User: The target is a lipoprotein from Erythrobacteraceae, possibly just one domain of it: MRIAILCAALVLTACGDTGEQARQPDVAEPSAPRAAERAATLEALGEADIRSARLEGELACTFRRENGQAPIFFGRGNVLDDAGAVAAVKYDGSVRRLAMEGRGGYDAMADGARFGGQGLTLTIDRAGDEPVAEEPQVAMESPIYPATLTFTGPGEARQSIDGLFECGP

The starting antibody Fv, numbered sequentially along each chain, is: VH: EVQLAESGGGLVQPGGSLRLSCAASGFSFSSQTMHWVRQVTGNGLEWVSTIYRSGATRYSDSVKGRFTVSRENAKNALFLQINGLRAGDTAVYYCARSGDDDFFFFDLWGRGTLVTVSS VL: DIQMTQSPSSLSASLGDRVTITCRASQTFFSFLNWYQQKPGKAPKLLIYGASSLQIGVPSRFSGSGSGTDFTLTISSLQPEDFATYYCQQVTIFGLRTFGQGTRLEIK

Structure prediction before any mutation:
Amino acid sequence: MRIAILCAALVLTACGDTGEQARQPDVAEPSAPRAAERAATLEALGEADIRSARLEGELACTFRRENGQAPIFFGRGNVLDDAGAVAAVKYDGSVRRLAMEGRGGYDAMADGARFGGQGLTLTIDRAGDEPVAEEPQVAMESPIYPATLTFTGPGEARQSIDGLFECGP
Amino acid sequence: EVQLAESGGGLVQPGGSLRLSCAASGFSFSSQTMHWVRQVTGNGLEWVSTIYRSGATRYSDSVKGRFTVSRENAKNALFLQINGLRAGDTAVYYCARSGDDDFFFFDLWGRGTLVTVSS
Amino acid sequence: DIQMTQSPSSLSASLGDRVTITCRASQTFFSFLNWYQQKPGKAPKLLIYGASSLQIGVPSRFSGSGSGTDFTLTISSLQPEDFATYYCQQVTIFGLRTFGQGTRLEIK
């Protein structure tokens, strides 16, 4: 099944694709019929989405599905700060602000961290400490790590997205 | 009423020092990220330094180790101590605001103060 | 190093002309592109932020477009007060800020 999302860039169109879908033999696992149509997922963040989130912080991290694509996670935090980092994602058509669990600001976020807020929980886990040889997308010297983003929306099953985690400078 | 005003520029010999000031009025200074930007005669604009509302600082590589940005929130004032001045530091120095909510552009600038480094 | 190159470096035009100024980034970063206007002896003034958003108080004859490495500022019908120098600025989402070298717009 395919979702036609013509307004992901939000250049001029607001659109949604209709409802409709699916079942399997293991019926004890599926959610209610309306909820089982299609689980919402994280959407690309545009420049306006990021500005509207009004995140505070000295440095930033992004998560992308592929290098060169718009991020689906944008986080900010301070260096040498006790305050937790803050982040934004776009879910079900709206920008959601998340707070990092724990302390350590930017440095803790850059190692991979758990976030929560506005009905979402989200974790970023780096796949090891070896950066990949990809062109940086946010700064000249920012390392890029393969990573997994795991999140749970309101009333939704857990989702995992493999991608690239870039922090800097 | 909302404004920034720089002062402290002047003529200085190479290796000399100046302290630039920026007075802010008409907005909540303590909640804003503040910047110094310079304009070299015949060249464009160059970011110099940022001080966040937390007090953390960043500098361009060309001034790191020689310039120190600071703020006094009780006085609505931003400062730039500029040491070890070189001919290449001759410029009009602006203070600028980007704010904590929308730091991706400079929405308020002062009129600038001229620093001239003569050999 | 990130470089922002504006074209043309200078431009002569008549009142009522449509003017186009371009800005090219040396590398592609997910970033924000801003446009500033500066008149002699004055501070720069923000015109466009986020490539295409018009700052409050800026006339609708100004518009911005572009993405990736190539961006454009357009003045649809040049007015006397529009003769100035125009700068683009890239800001990465990590806060690195780079200005273009400027485009001087003069009366023909």

Advisor: All structures and outcomes here are computed predictions, not laboratory measurements.

User: What happens with VH A56R and D102Q?

Advisor: This mutant ranks level with the start, which remains the working design. In CDR-H2, Arg56 hydrogen-bonds to the target's Pro169 backbone, where alanine had no stable contact. In CDR-H3, Asp102 only grazed target Arg51 and Arg54, while Gln102 rests against Arg51 and hydrogen-bonds to its backbone. The new bonds bring no evident gain.

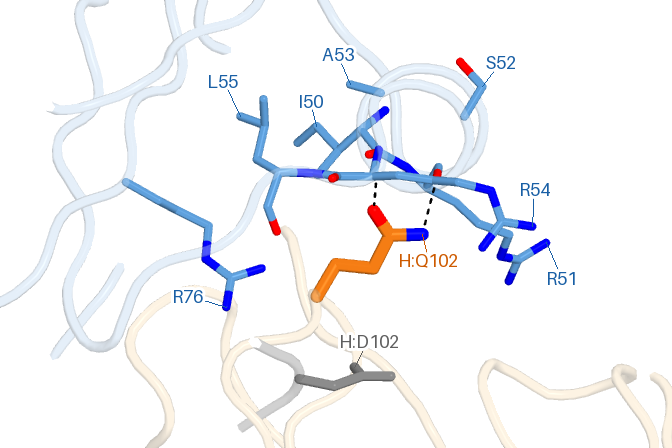
VH D102Q near target Arg51 and Arg54, overlaid on the mutant's pose, with the old side chain gray, the new one orange and target residues blue. The close-ups each come from a single predicted structure, whose polar contacts are dashed; only those that persist from model to model count as bonds in the text.

User: What about VL I93H and F94E?

Advisor: The pair is predicted to be severely damaging and is dropped. In CDR-L3, Ile93 lay against target Thr62, Phe74 and Val138, and Phe94 covered Ala60, Cys61, Val138, Ala139 and Glu166 through Pro169. The mutant cannot be placed reliably. Losing nonpolar surface or putting an acid near Glu166 could be responsible.

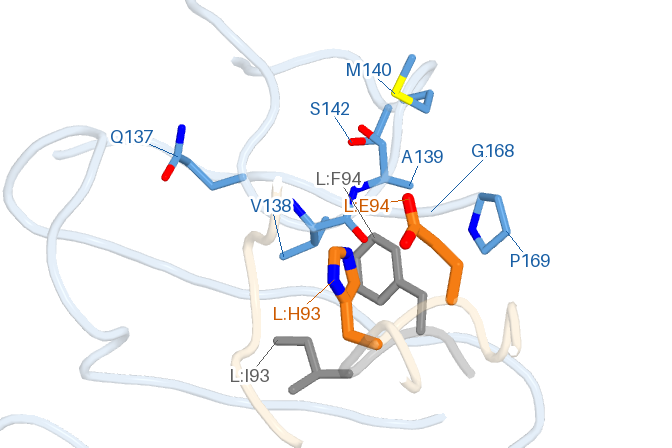
VL I93H and F94E on the earlier pose, near target Val138, Ala139 and Pro169.

User: And VL T28V with I93N?

Advisor: This mutant ranks lower, so neither edit stays. Val28 in CDR-L1 brushes target Gly68, where threonine had no lasting contact. Asn93 keeps Thr62 and Phe74 and hydrogen-bonds to Thr62, but both it and VL Phe29 lose target Val138. The patch may prefer a hydrophobic partner, though Val28 could contribute.

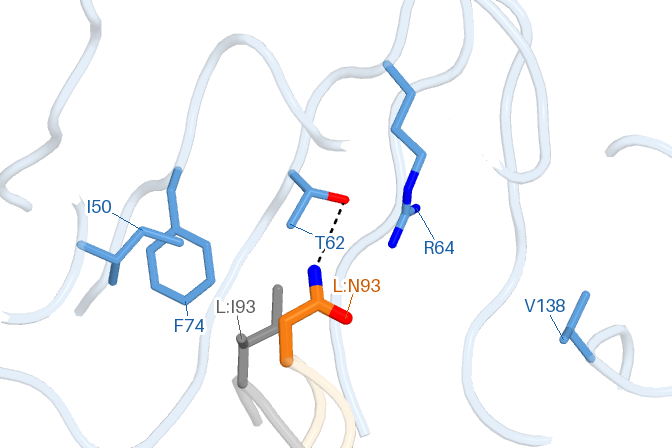
VL I93N beside target Thr62, Phe74 and Val138.

User: How do VH R53S and VL F30S fare?

Advisor: They are predicted to diminish binding sharply and are discarded. Arg53 in CDR-H2 only skimmed target Glu56, but Phe30 in CDR-L1 sat against Gly46, Glu47, Ile50, Ala70 and Pro71. No dependable pose emerges. Losing the ring is the likelier cause, since serine cannot cover that surface.

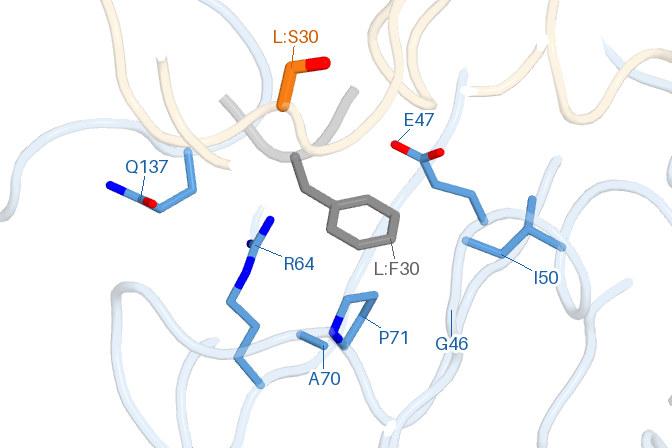
VL F30S on the earlier pose, among target Glu47, Ile50 and Pro71.

User: What do VH R58Q and VL Y49L do?

Advisor: They are predicted to be tolerated, without displacing the working design. Gln58 in CDR-H2 leans on target Pro169 as arginine did. At framework position 49, leucine hardly reaches target Arg51, which tyrosine lay against, and VL Phe30 loses target Glu47. Neither original side chain seems essential.

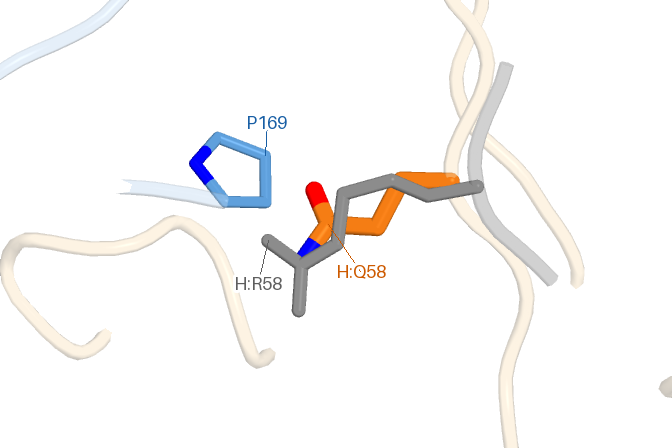
VH R58Q beside target Pro169, overlaid on the mutant's pose.

User: What of VH D100P with VL F94H?

Advisor: The pair is expected to help and enters the working design. Position 100 in CDR-H3 has no stable target contact either way. His94 covers less than phenylalanine, keeping target Cys61, Glu166 and Cys167, but it now touches and hydrogen-bonds to Thr62. VL Phe29 loses target Val138. A ring that can hydrogen-bond may suit these strands, though proline could help by stiffening its loop.

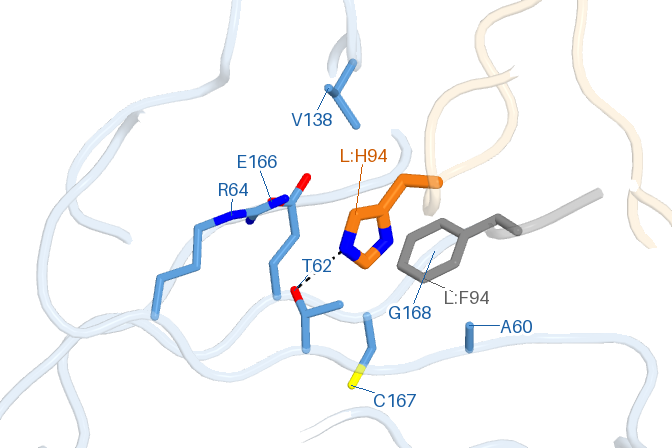
VL F94H near target Thr62, Glu166 and Cys167.

User: And VH R53K alone?

Advisor: The ranking hardly moves, and Arg53 stays. In the working design it rests on target Glu58 and forms a backbone hydrogen bond with it. Lysine preserves both contacts and the charge, which probably explains the tie. VH Asp101 also no longer sits near the like-charged target Glu56.

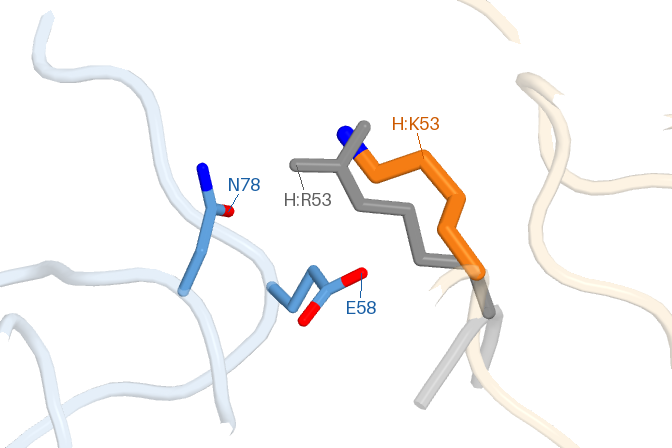
VH R53K beside target Glu58 and Asn78.

User: How about VH R58K and F105K?

Advisor: Together they are expected to hurt, and both are left out. Arg58 lay against target Pro169, whereas Lys58 hydrogen-bonds to its backbone and forms a salt bridge with Glu141. VH Arg53 gains a salt bridge to target Glu58, and position 105 in CDR-H3 has no steady contact before or after. These favorable-looking contacts do not explain the decline.

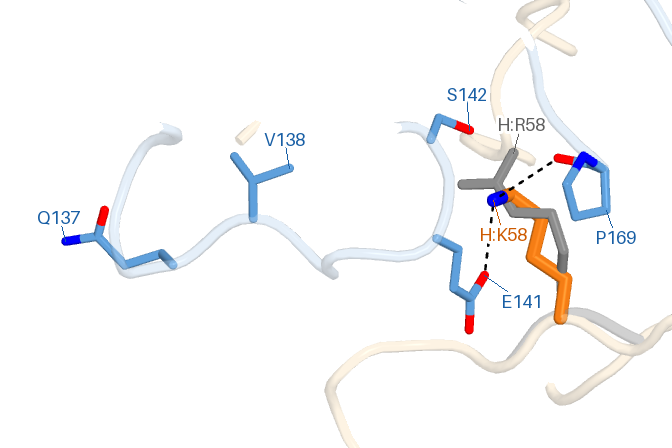
VH R58K near target Glu141 and Pro169.

User: What happens with VL F32N and L96S?

Advisor: This mutant ranks far lower and is set aside. Phe32 in CDR-L1 lay against Glu47 and Ile50 on a target helix, while Leu96 in CDR-L3 had no consistent contact. The mutant's placement is uncertain. Asparagine may cover the helix poorly, or serine may unsettle CDR-L3.

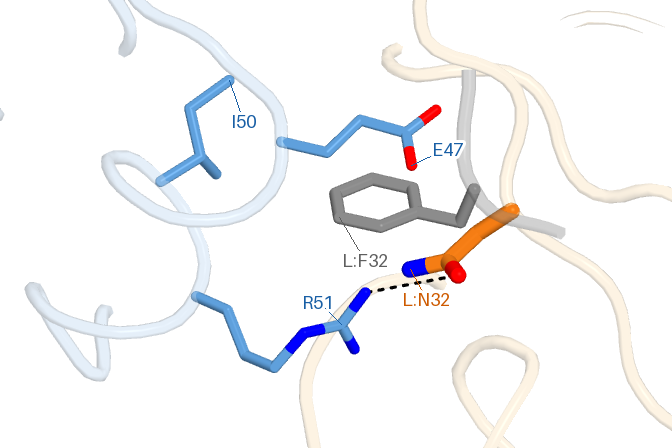
VL F32N near target Glu47, Ile50 and Arg51.

User: And VH R58K with VL H94F?

Advisor: A lower rank results, so Arg58 and His94 remain. Lys58 touches target Pro169 as arginine did. Phe94 adds target Ala60, Val138 and Gly168, and its VL neighbors gain contacts too, but the hydrogen bond to Thr62 disappears. That bond may matter, yet R58K appears in both this decline and an earlier one, so the cause is unresolved.

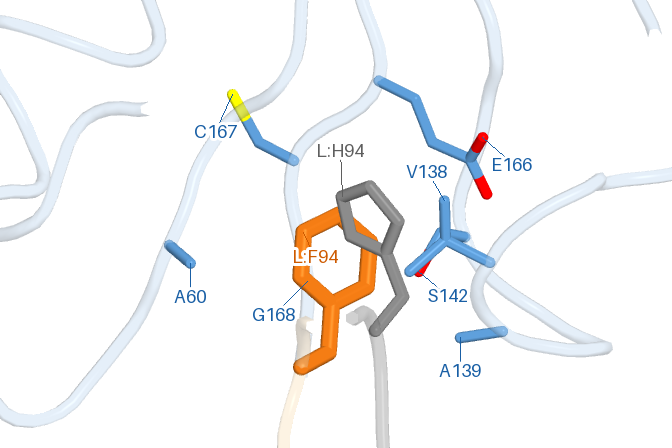
VL H94F near target Ala60, Val138 and Glu166.

User: What about VH F105K with VL F29K?

Advisor: The pair is predicted to boost binding and joins the working design. Position 105 still has no steady target contact. In CDR-L1, Phe29 rested on target Gly68, while Lys29 just reaches Glu166, and VL His94 picks up target Ala60. Attraction between lysine and glutamate is plausible, but the contact is faint and neither edit is isolated.

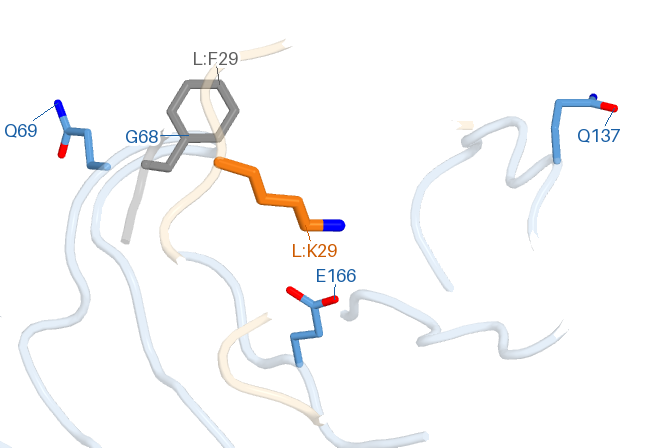
VL F29K near target Gly68 and Glu166.

User: How does VL F32I fare?

Advisor: It is predicted to be damaging, and Phe32 is kept. Phenylalanine spans target Glu47 and Ile50, whereas isoleucine reaches only Glu47. Hydrophobicity alone seems insufficient, and the ring's reach probably matters.

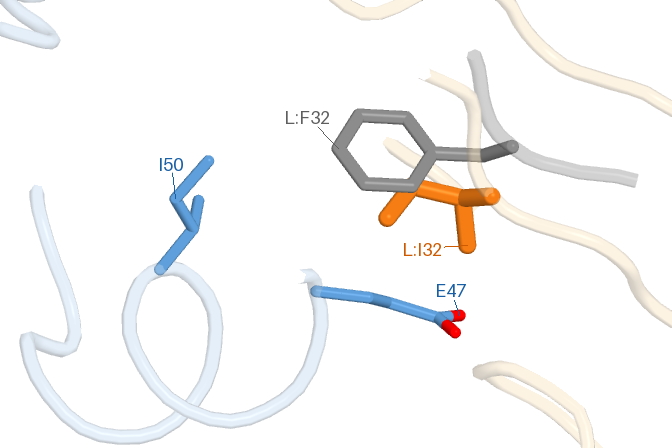
VL F32I beside target Glu47 and Ile50.

User: And VL I93L?

Advisor: This edit is predicted to be advantageous and is carried forward. Leucine keeps isoleucine's contacts with target Thr62 and Phe74 and adds Ile50 and Pro71. Branching farther from the backbone, it probably fits this largely nonpolar patch better. In VH, Phe104 now meets target Ile50, Asp102 forms a salt bridge with target Arg51 and Arg58 touches target Pro169, although Arg53 loses target Glu58.

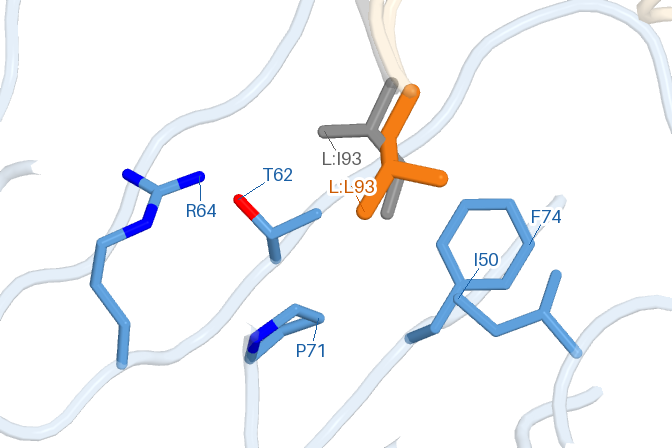
VL I93L among target Ile50, Thr62, Pro71 and Phe74.

User: What does VL L96P do?

Advisor: It is expected to hurt badly and is not adopted. Leu96 now lies against target Glu141, with a backbone hydrogen bond, and proline loses both contacts. The binder shifts, gaining some CDR-H2 contacts while VH Phe104 leaves target Ile50 and VL Gln27 leaves target Gln137 and Val138. Proline's rigidity and missing backbone NH are likely causes.

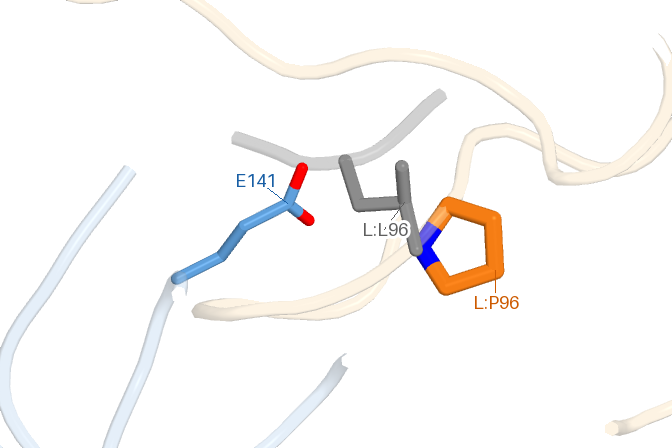
VL L96P beside target Glu141.

User: What about VH F103Y with VL L93I?

Advisor: The mutant ranks much lower, leaving the working design unchanged. Phe103 in CDR-H3 lay on target Arg76, but tyrosine touches and hydrogen-bonds to Arg51 instead. Ile93 gives up target Ile50 and Pro71. The pose moves, VH Ser54 loses its hydrogen bonds to target Glu58 as VH Arg53 gains one, and VH Phe104 loses target Ile50. Undoing the helpful leucine probably contributes, while tyrosine's share is unknown.

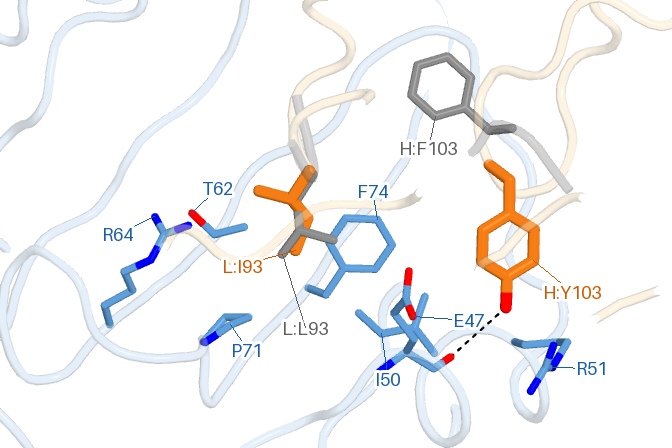
VL L93I and VH F103Y near target Ile50, Arg51, Pro71 and Phe74.

User: Which design is best overall?

Advisor: The working design, carrying VH D100P and F105K with VL F29K, I93L and F94H, ranks far above the start and has a confidently predicted interface.

Its sequence is: VH: EVQLAESGGGLVQPGGSLRLSCAASGFSFSSQTMHWVRQVTGNGLEWVSTIYRSGATRYSDSVKGRFTVSRENAKNALFLQINGLRAGDTAVYYCARSGPDDFFKFDLWGRGTLVTVSS VL: DIQMTQSPSSLSASLGDRVTITCRASQTKFSFLNWYQQKPGKAPKLLIYGASSLQIGVPSRFSGSGSGTDFTLTISSLQPEDFATYYCQQVTLHGLRTFGQGTRLEIK

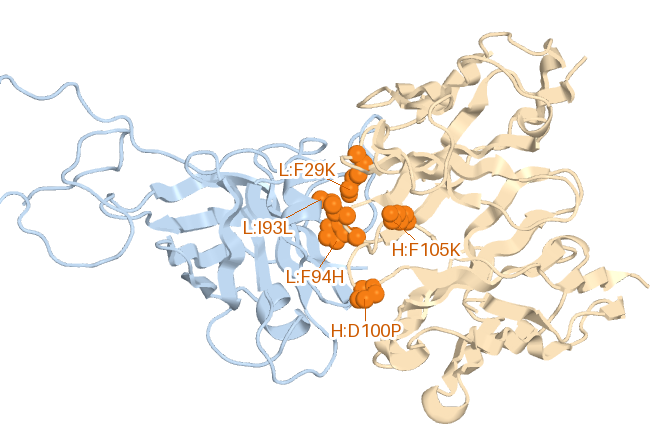
The final complex, with the target pale blue, the binder pale orange and side chains that differ from the start as orange spheres.

User: What does this target want from a binder?

Advisor: The predictions favor nonpolar coverage around target Ile50, Pro71 and Phe74, supplied by VL Phe30, Phe32 and Leu93 with VH Phe104. Single edits support leucine over isoleucine at VL 93 and phenylalanine over isoleucine at VL 32. They also support leucine over proline at VL 96, where the backbone bonds to target Glu141.

Paired edits suggest a hydrogen-bonding ring, histidine, at VL 94 against target Thr62, and lysine at VL 29, which forms a salt bridge with target Glu166 in the final model. There, VH Asp101 and Asp102 pair with target Arg54 and Arg51, VH Ser54 hydrogen-bonds to target Glu58, and VH Phe103 rests on target Arg76.

The predictions argue against proline at VL 96 and, less directly, against polar replacements at VL 30, 32 and 93, glutamate at VL 94 and lysine at VH 58. Extra hydrogen bonds or salt bridges alone do not reliably improve predicted binding.